The starting design was a 92-residue, three-helix minibinder that laid its first two helices against a helical face of an SCD domain-containing protein from Euteleostomi.

Target: MSGLIFFVTGRDAIAEIRAICIEEIGVWMKMYSDAFLNDSYLKYVGWTLHDRVREVRLKCLKALQNLYTNRELFPKLELFTNRFK

Starting binder: QRRERRERLERIIREYAEIGYFFIAVLKILGKIMKRAKENGGDGSELLKIAMELMDFMFDRTFEFSDKFDKIDDDDDDDDEELEEALERLRR

Predicted structure:
């Protein structure tokens, strides 16, 4: 019983950190796109779109959605979309 | 023996979470400082370089740890050693 509760709680904490990290990188990509909107960081977004945890996937999709509100980013985002879809 | 493994994993996870949340806090503070510098007409390029180095370091190691943790098998102690190694890379 305690071992099962530990693994569930541990998975929640680790998933929460992934979700927050992806949320933050999305903000930084929008704010400083020349530095962060590139393949080096987009790979984490692509990976996270297939995350096993629903909440992480939702945070990732929201971050992408936020990036698409800025038209200047569309050329870089189109390359990403074609590569990971 | 099983209790010892559980306590080891709990320690590893706790240490990872502390580092991860600390990293996130640093990024949020750095972001606020950079935003204020930009609003005041200052040059935020040095802070941006630091942020890029920190992001490279922490994202690579953080996601490596998370991936190895998701693959943990109760019957395979080798997974625990790989997880410990990933935690150590995060600390460097």
């Amino acid at each position: 019983m305690s071992g099962l509760i530990f693994f569930v709680t541990g998975r929640d904490a680790i998933a929460e950190i992934r979700a927050i990290c992806i949320e933050e990188i999305g903000v930084w990509m929008k704010m400083y796109s020349d530095a962060f909107l590139n393949d080096s960081y987009l790979k984490y977004v692509g990976w996270t779109l297939h995350d096993r945890v629903r909440e992480v996937r939702l945070k990732c999709l929201k971050a992408l959605q936020n990036l698409y509100t800025n038209r200047e980013l569309f050329p870089k985002l189109e390359l990403f979309t074609n590569r990971f879809k | 023996q099983r209790r010892e493994r559980r306590e080891r994993l709990e320690r590893i996870i706790r240490e990872y979470a502390e580092i991860g949340y600390f990293f996130i806090a640093v990024l949020k503070i750095l972001g606020k400082i950079m935003k204020r510098a930009k609003e005041n007409g200052g040059d935020g390029s040095e802070l941006l370089k630091i942020a890029m180095e920190l992001m490279d370091f922490m994202f690579d190691r953080t996601f490596e740890f998370s991936d190895k943790f998701d693959k943990i098998d109760d019957d395979d102690d080798d997974d625990d050693e790989e997880l410990e190694e990933a935690l150590e890379r995060l600390r460097r």

Binder helix 1 ran from the target's F6, past I14 and I17, to W28. Helix 2 returned across the target's F36, Y41 and Y44 toward R18, and helix 3 stayed out of the interface. The contact was mostly hydrophobic, with a few polar links, including a salt bridge from binder K28 to target E24.

All structures and binding effects here were computed, not measured. Each step made one or more swaps in the incumbent, the best binder so far.

## Step 1: L27F, M34N, D60E

Introducing L27F, M34N and D60E gave a steep decline in predicted binding. On helix 1, L27 had grazed target W28, and M34 had rested against target W28 and Y32. On helix 2, D60 had shared a backbone hydrogen bond with target Y44. The variant could not be placed reliably, so crowding by phenylalanine or a poorly accommodated asparagine remained guesses.

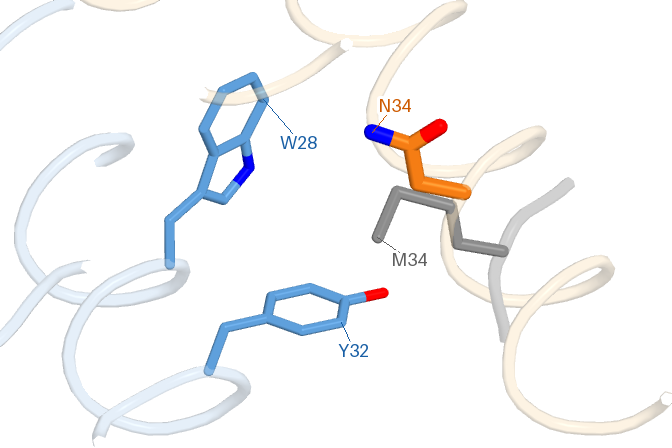
M34N beside target W28 and Y32, with the old side chain gray, the new one orange and target residues blue. The close-ups each come from a single predicted structure, whose polar contacts are dashed; the text goes by what most predictions agree on, which may be fewer bonds.

## Step 2: F59M

Once the binder acquired F59M, the modelled complex was more stable, and this became the incumbent. Midway along helix 2, methionine met the same target residues as phenylalanine: C21, I25 and Y44. Helix 1 gained contacts with target W28, M31 and Y32, so the flexible chain may have let the binder settle better than the ring had.

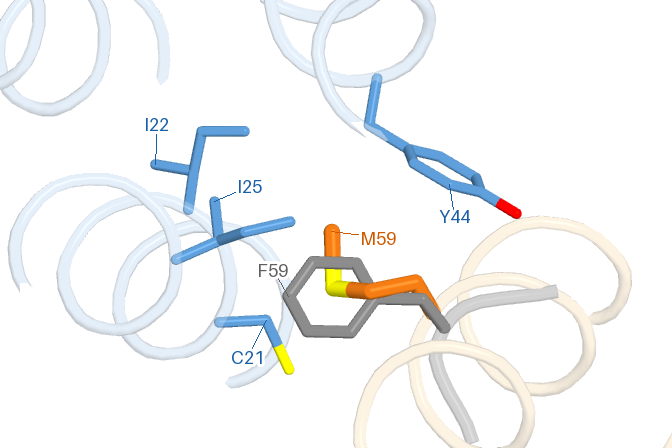
F59M among target C21, I22, I25 and Y44.

## Step 3: Y21F, M59Q

With Y21F and M59Q swapped in, the design ended up a far weaker binder in the prediction. Phenylalanine lacked the hydroxyl of Y21, which had hydrogen-bonded from helix 1 to target E16, while glutamine brought an amide where methionine had met a largely nonpolar patch. Either could have hurt, but no trustworthy arrangement emerged to inspect.

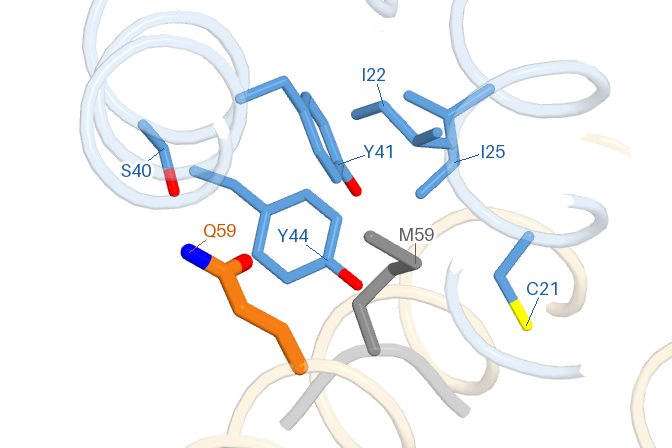
M59Q with target C21, I25, Y41 and Y44.

## Step 4: L27A, M58R

With L27A and M58R, computed binding came out much weaker than for the incumbent. Alanine hardly reached target W28, which leucine had covered, and arginine on helix 2 gave up methionine's contact with target C21. The binder also shifted, plausibly because both helices had lost a hydrophobic support.

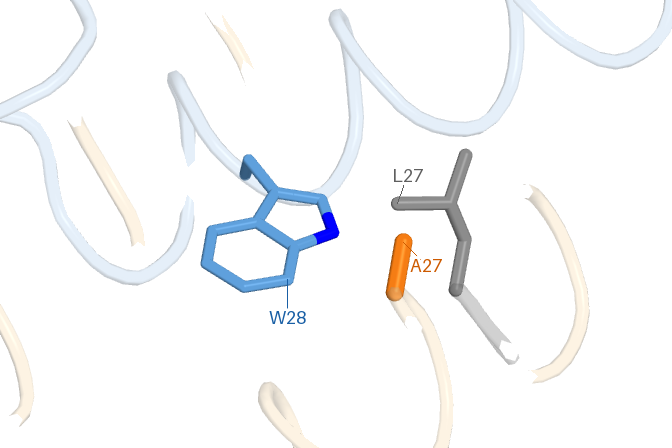
L27A next to target W28.

## Step 5: I13L, F63V

Predicted affinity following I13L and F63V turned out lower. On helix 1, leucine kept isoleucine's contacts with target G10 and I14 but lost F7. On helix 2, valine met target W47, whereas phenylalanine had lain against R18 and Y44. Both replacements were still hydrophobic, which suggested a problem of shape or reach.

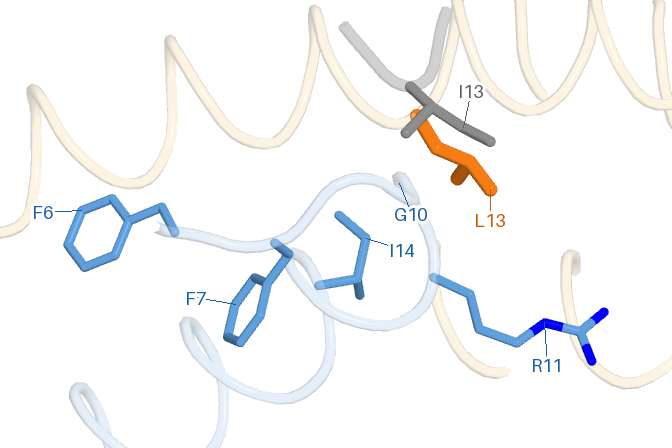
I13L near target F6, F7, G10 and I14.

## Step 6: L87I

Introducing L87I brought a decline in predicted binding. Neither side chain at this helix 3 position made lasting contact with the target. Elsewhere, binder M34 lost its contact with target M31 and its backbone hydrogen bond to Y32. Beta-branched isoleucine may have suited the helix less well, but the contacts offered no direct explanation.

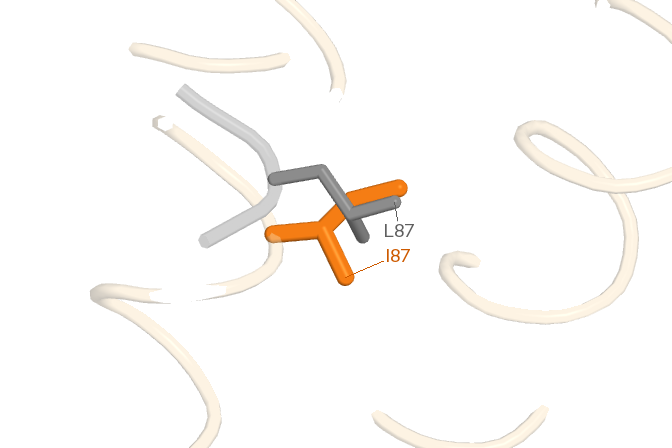
L87I, with no target residue close enough to draw.

## Step 7: I13Y

When the binder acquired I13Y, the modelled complex was less stable. Like leucine before it, tyrosine held on to target G10 and I14 but lost F7. A glycine leaves a shallow hollow on a helix, and isoleucine seemed to fit the one at target G10 better than a bulky phenol ring.

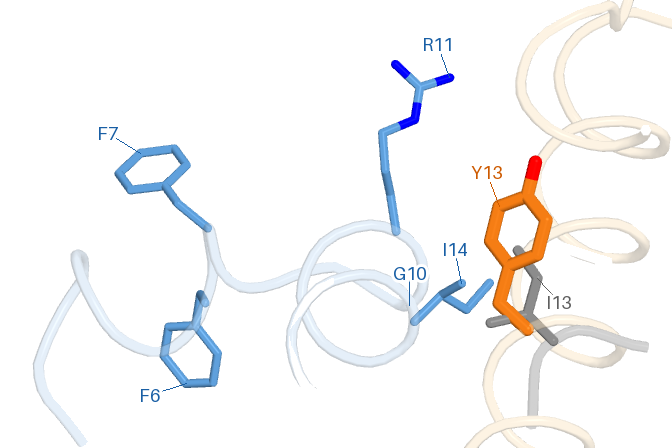
I13Y near target F6, F7, G10 and I14.

## Step 8: R11T, M34L

Swapping in R11T and M34L made a stronger predicted binder, and both were carried forward. Binder position 11, on helix 1, had no persistent target contact before or after. Leucine at 34 gave up target M31 but kept W28 and Y32, including the backbone hydrogen bond. A compact hydrophobic side chain plausibly suited those rings, although the two swaps were never separated.

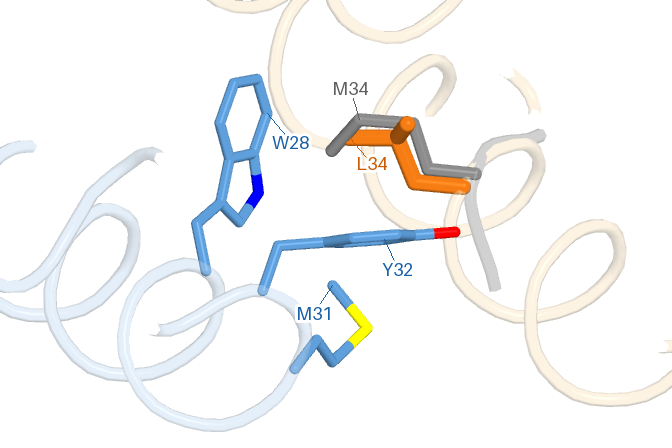
M34L beside target W28, M31 and Y32.

## Step 9: L87I again

With L87I, computed binding came out weaker than for the new incumbent too. The residue again stayed off the target, while binder R6 lost touch with target G3 and binder D73 gained a salt bridge to target R11. A penalty in two backgrounds suggested an indirect effect through the binder's own fold.

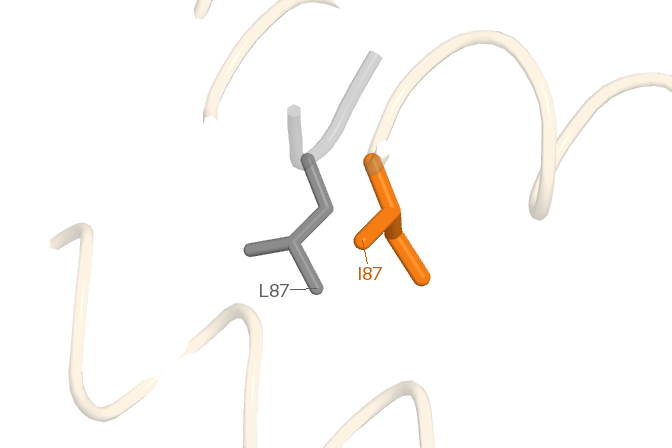
L87I, with no target residue within drawing range.

## Step 10: K28R, L48D, A51V

Expected affinity following K28R, L48D and A51V turned out lower. Arginine preserved the salt bridge to target E24. Early in helix 2, however, L48 had nestled among target Y32, A35 and F36, and aspartate only brushed Y32. Valine lost alanine's contact with target W28, and the binder moved. Putting a charge against an aromatic patch seemed the likeliest cost, though it was not isolated.

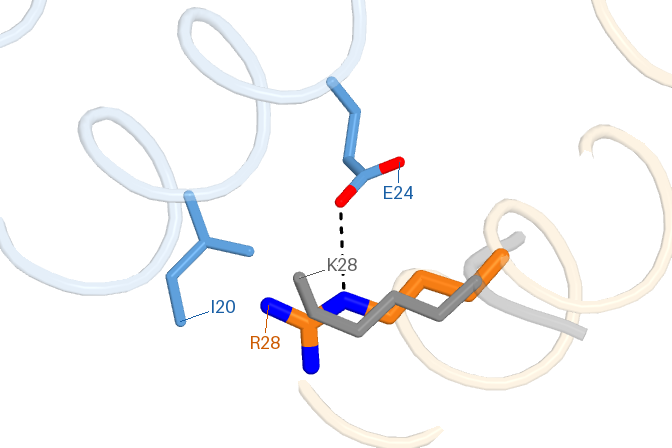
K28R with target I20 and E24.

## Step 11: L27F

Introducing L27F alone produced a large decline in predicted binding. The ring kept leucine's contact with target W28 and added E24, but binder Y21 and M55 lost packing against target E16 and E24, respectively. I read this as a ring too bulky for the space, disturbing its neighbours, which could also have contributed in step 1.

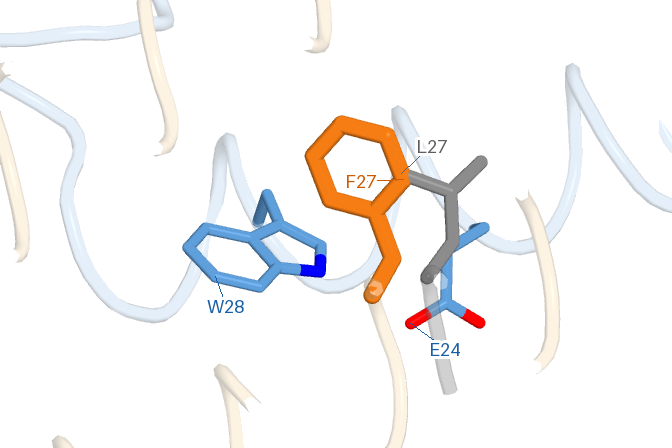
L27F beside target E24 and W28.

## Step 12: K35R

After the binder acquired K35R, the modelled complex was about as stable as before, and the incumbent kept its lysine. Both side chains leaned on target M31 from late in helix 1. Each offers an aliphatic stem with a positive tip, and apparently either served.

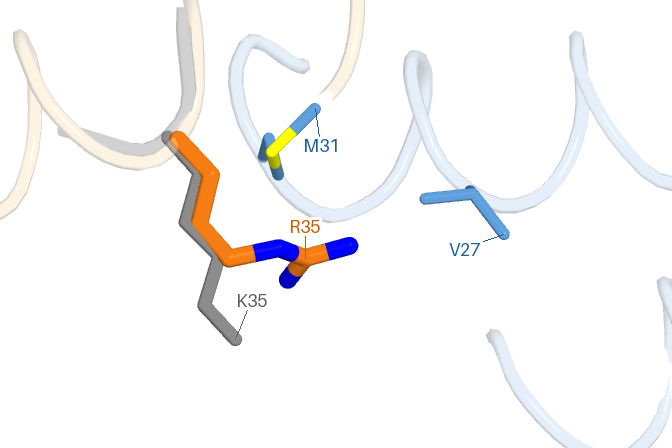
K35R near target V27 and M31.

## Step 13: M58L, M59L, D80M

With M58L, M59L and D80M swapped in, the design ended up a stronger predicted binder and became the incumbent. L58 still touched target C21, while L59 kept target Y44 and traded C21 for I25 and Y41. Position 80, on helix 3, stayed clear of the target. Two helix-friendly leucines may have fitted the hydrophobic centre more neatly, but the gain belonged to all three swaps together.

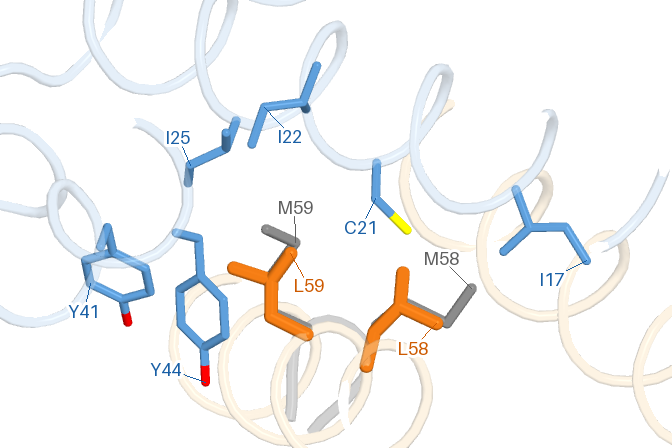
M58L and M59L among target C21, I25, Y41 and Y44.

## Step 14: E39G, E84D

With E39G and E84D, modelled binding came out weaker than for the incumbent. Neither position, on helices 1 and 3 respectively, engaged the target before or after, yet binder Y21 lost its hydrogen bond to target E16. Glycine and aspartate both favor helices less than glutamate does, so the effect may have been indirect.

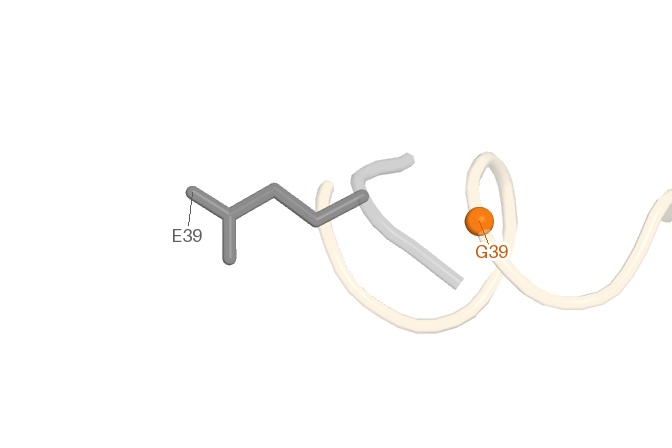
E39G, with no target residue near enough to show.

## Step 15: I13A, S66A

Predicted affinity following I13A and S66A turned out far lower. Isoleucine had spanned target F6, G10 and I14, whereas alanine scarcely reached I14. On helix 2, A66 still lay against target R18 but lacked serine's hydrogen bond. Both helices thus gave something up at the same end of the interface, which probably explained the size of the drop.

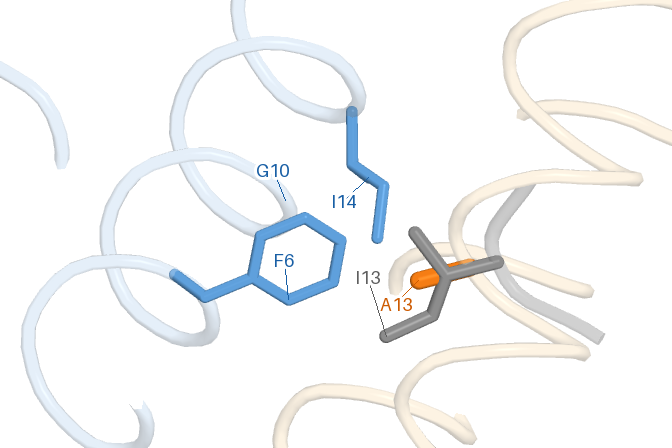
I13A with target F6, G10 and I14.

## Step 16: M55Q, L58F, S66E

Introducing M55Q, L58F and S66E led to a sharp decline in computed binding. From helix 2, M55 had bridged target I25, W28, F36 and Y41, and glutamine retained only W28 and F36. F58 stayed on target C21, and E66 replaced a hydrogen bond to target R18 with a salt bridge. An amide in the hydrophobic cluster, or extra bulk at 58, may have outweighed any benefit from that pairing.

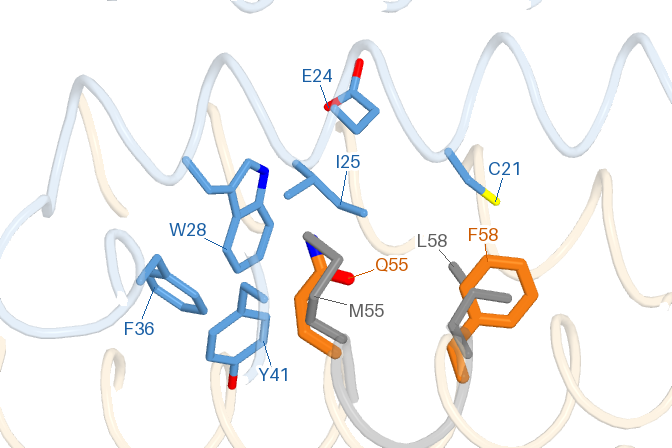
M55Q and L58F among target C21, I25, W28, F36 and Y41.

## Step 17: A51F, L59V, D70Y

Once the binder acquired A51F, L59V and D70Y, the predicted complex was much less stable. Along helix 2, F51 reached target F36 as well as W28, and Y70 engaged target R18 and R52, where aspartate had only skimmed R52. The shorter V59 lost target Y41, and binder L27 came off target W28. The added rings may have disrupted the existing fit, or valine may have underfilled the centre.

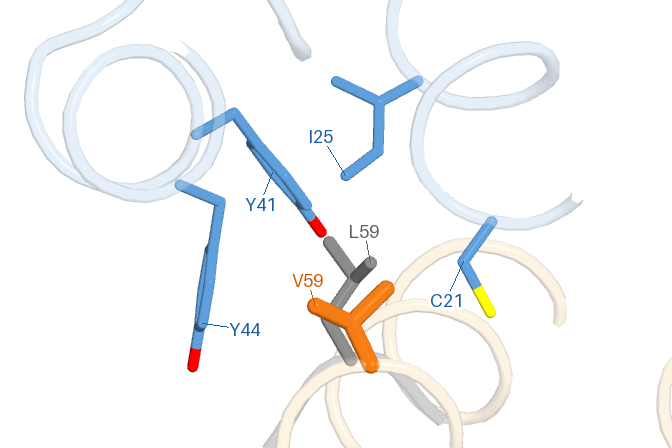
L59V with target C21, I25, Y41 and Y44.

## Step 18: R6E, E10Q, L59Y

Swapping in R6E, E10Q and L59Y left a weaker predicted binder. Early in helix 1, E6 lost arginine's faint contact with target F7, and Q10 merely grazed target F6, where glutamate had packed. Y59 hydrogen-bonded to the backbone of target C21 and I25 but lost Y41, as did binder M55 and D56. Loosening at either site could have accounted for the result.

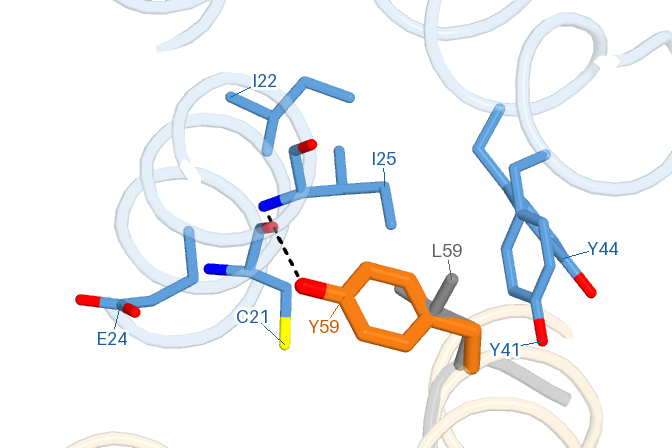
L59Y among target C21, I25, Y41 and Y44.

## The final design

The best design came from step 13. It carried R11T, M34L, M58L, F59L (by way of methionine) and D80M, and was predicted to bind far better than the start, with a confidently modelled interface.

Final binder: QRRERRERLETIIREYAEIGYFFIAVLKILGKILKRAKENGGDGSELLKIAMELMDFLLDRTFEFSDKFDKIDDDDDDDMEELEEALERLRR

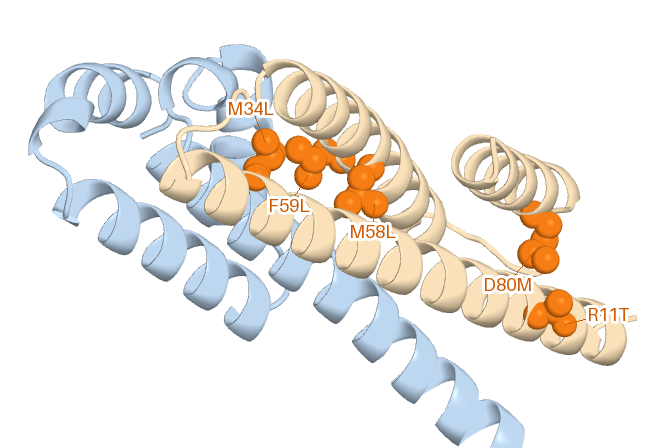
The final complex, with the target pale blue, the binder pale orange and side chains that differ from the start as orange spheres.

## What this target wants

The predictions favored medium-sized aliphatic side chains at the centre of the interface: binder M55, L58 and L59 over the target's C21, I25, Y41 and Y44, and binder L27, L34 and L48, with a small A51, around the target's W28, Y32 and F36. At the other end, they favored isoleucine at binder 13 over target G10 and I14. The best design also kept polar links from binder Y21, K28 and S66 to target E16, E24 and R18, respectively, though none was tested alone.

The clearest things to avoid, from single swaps, were the aromatic rings tried at binder 13, 27 and 59, and isoleucine at 87. Combined swaps also argued against trimming 13 or 27 to alanine, putting polar or charged groups at 34, 48, 55, 58 or 59, and using poor helix formers even away from the target. Overall, the predictions favored a close hydrophobic fit over added bulk.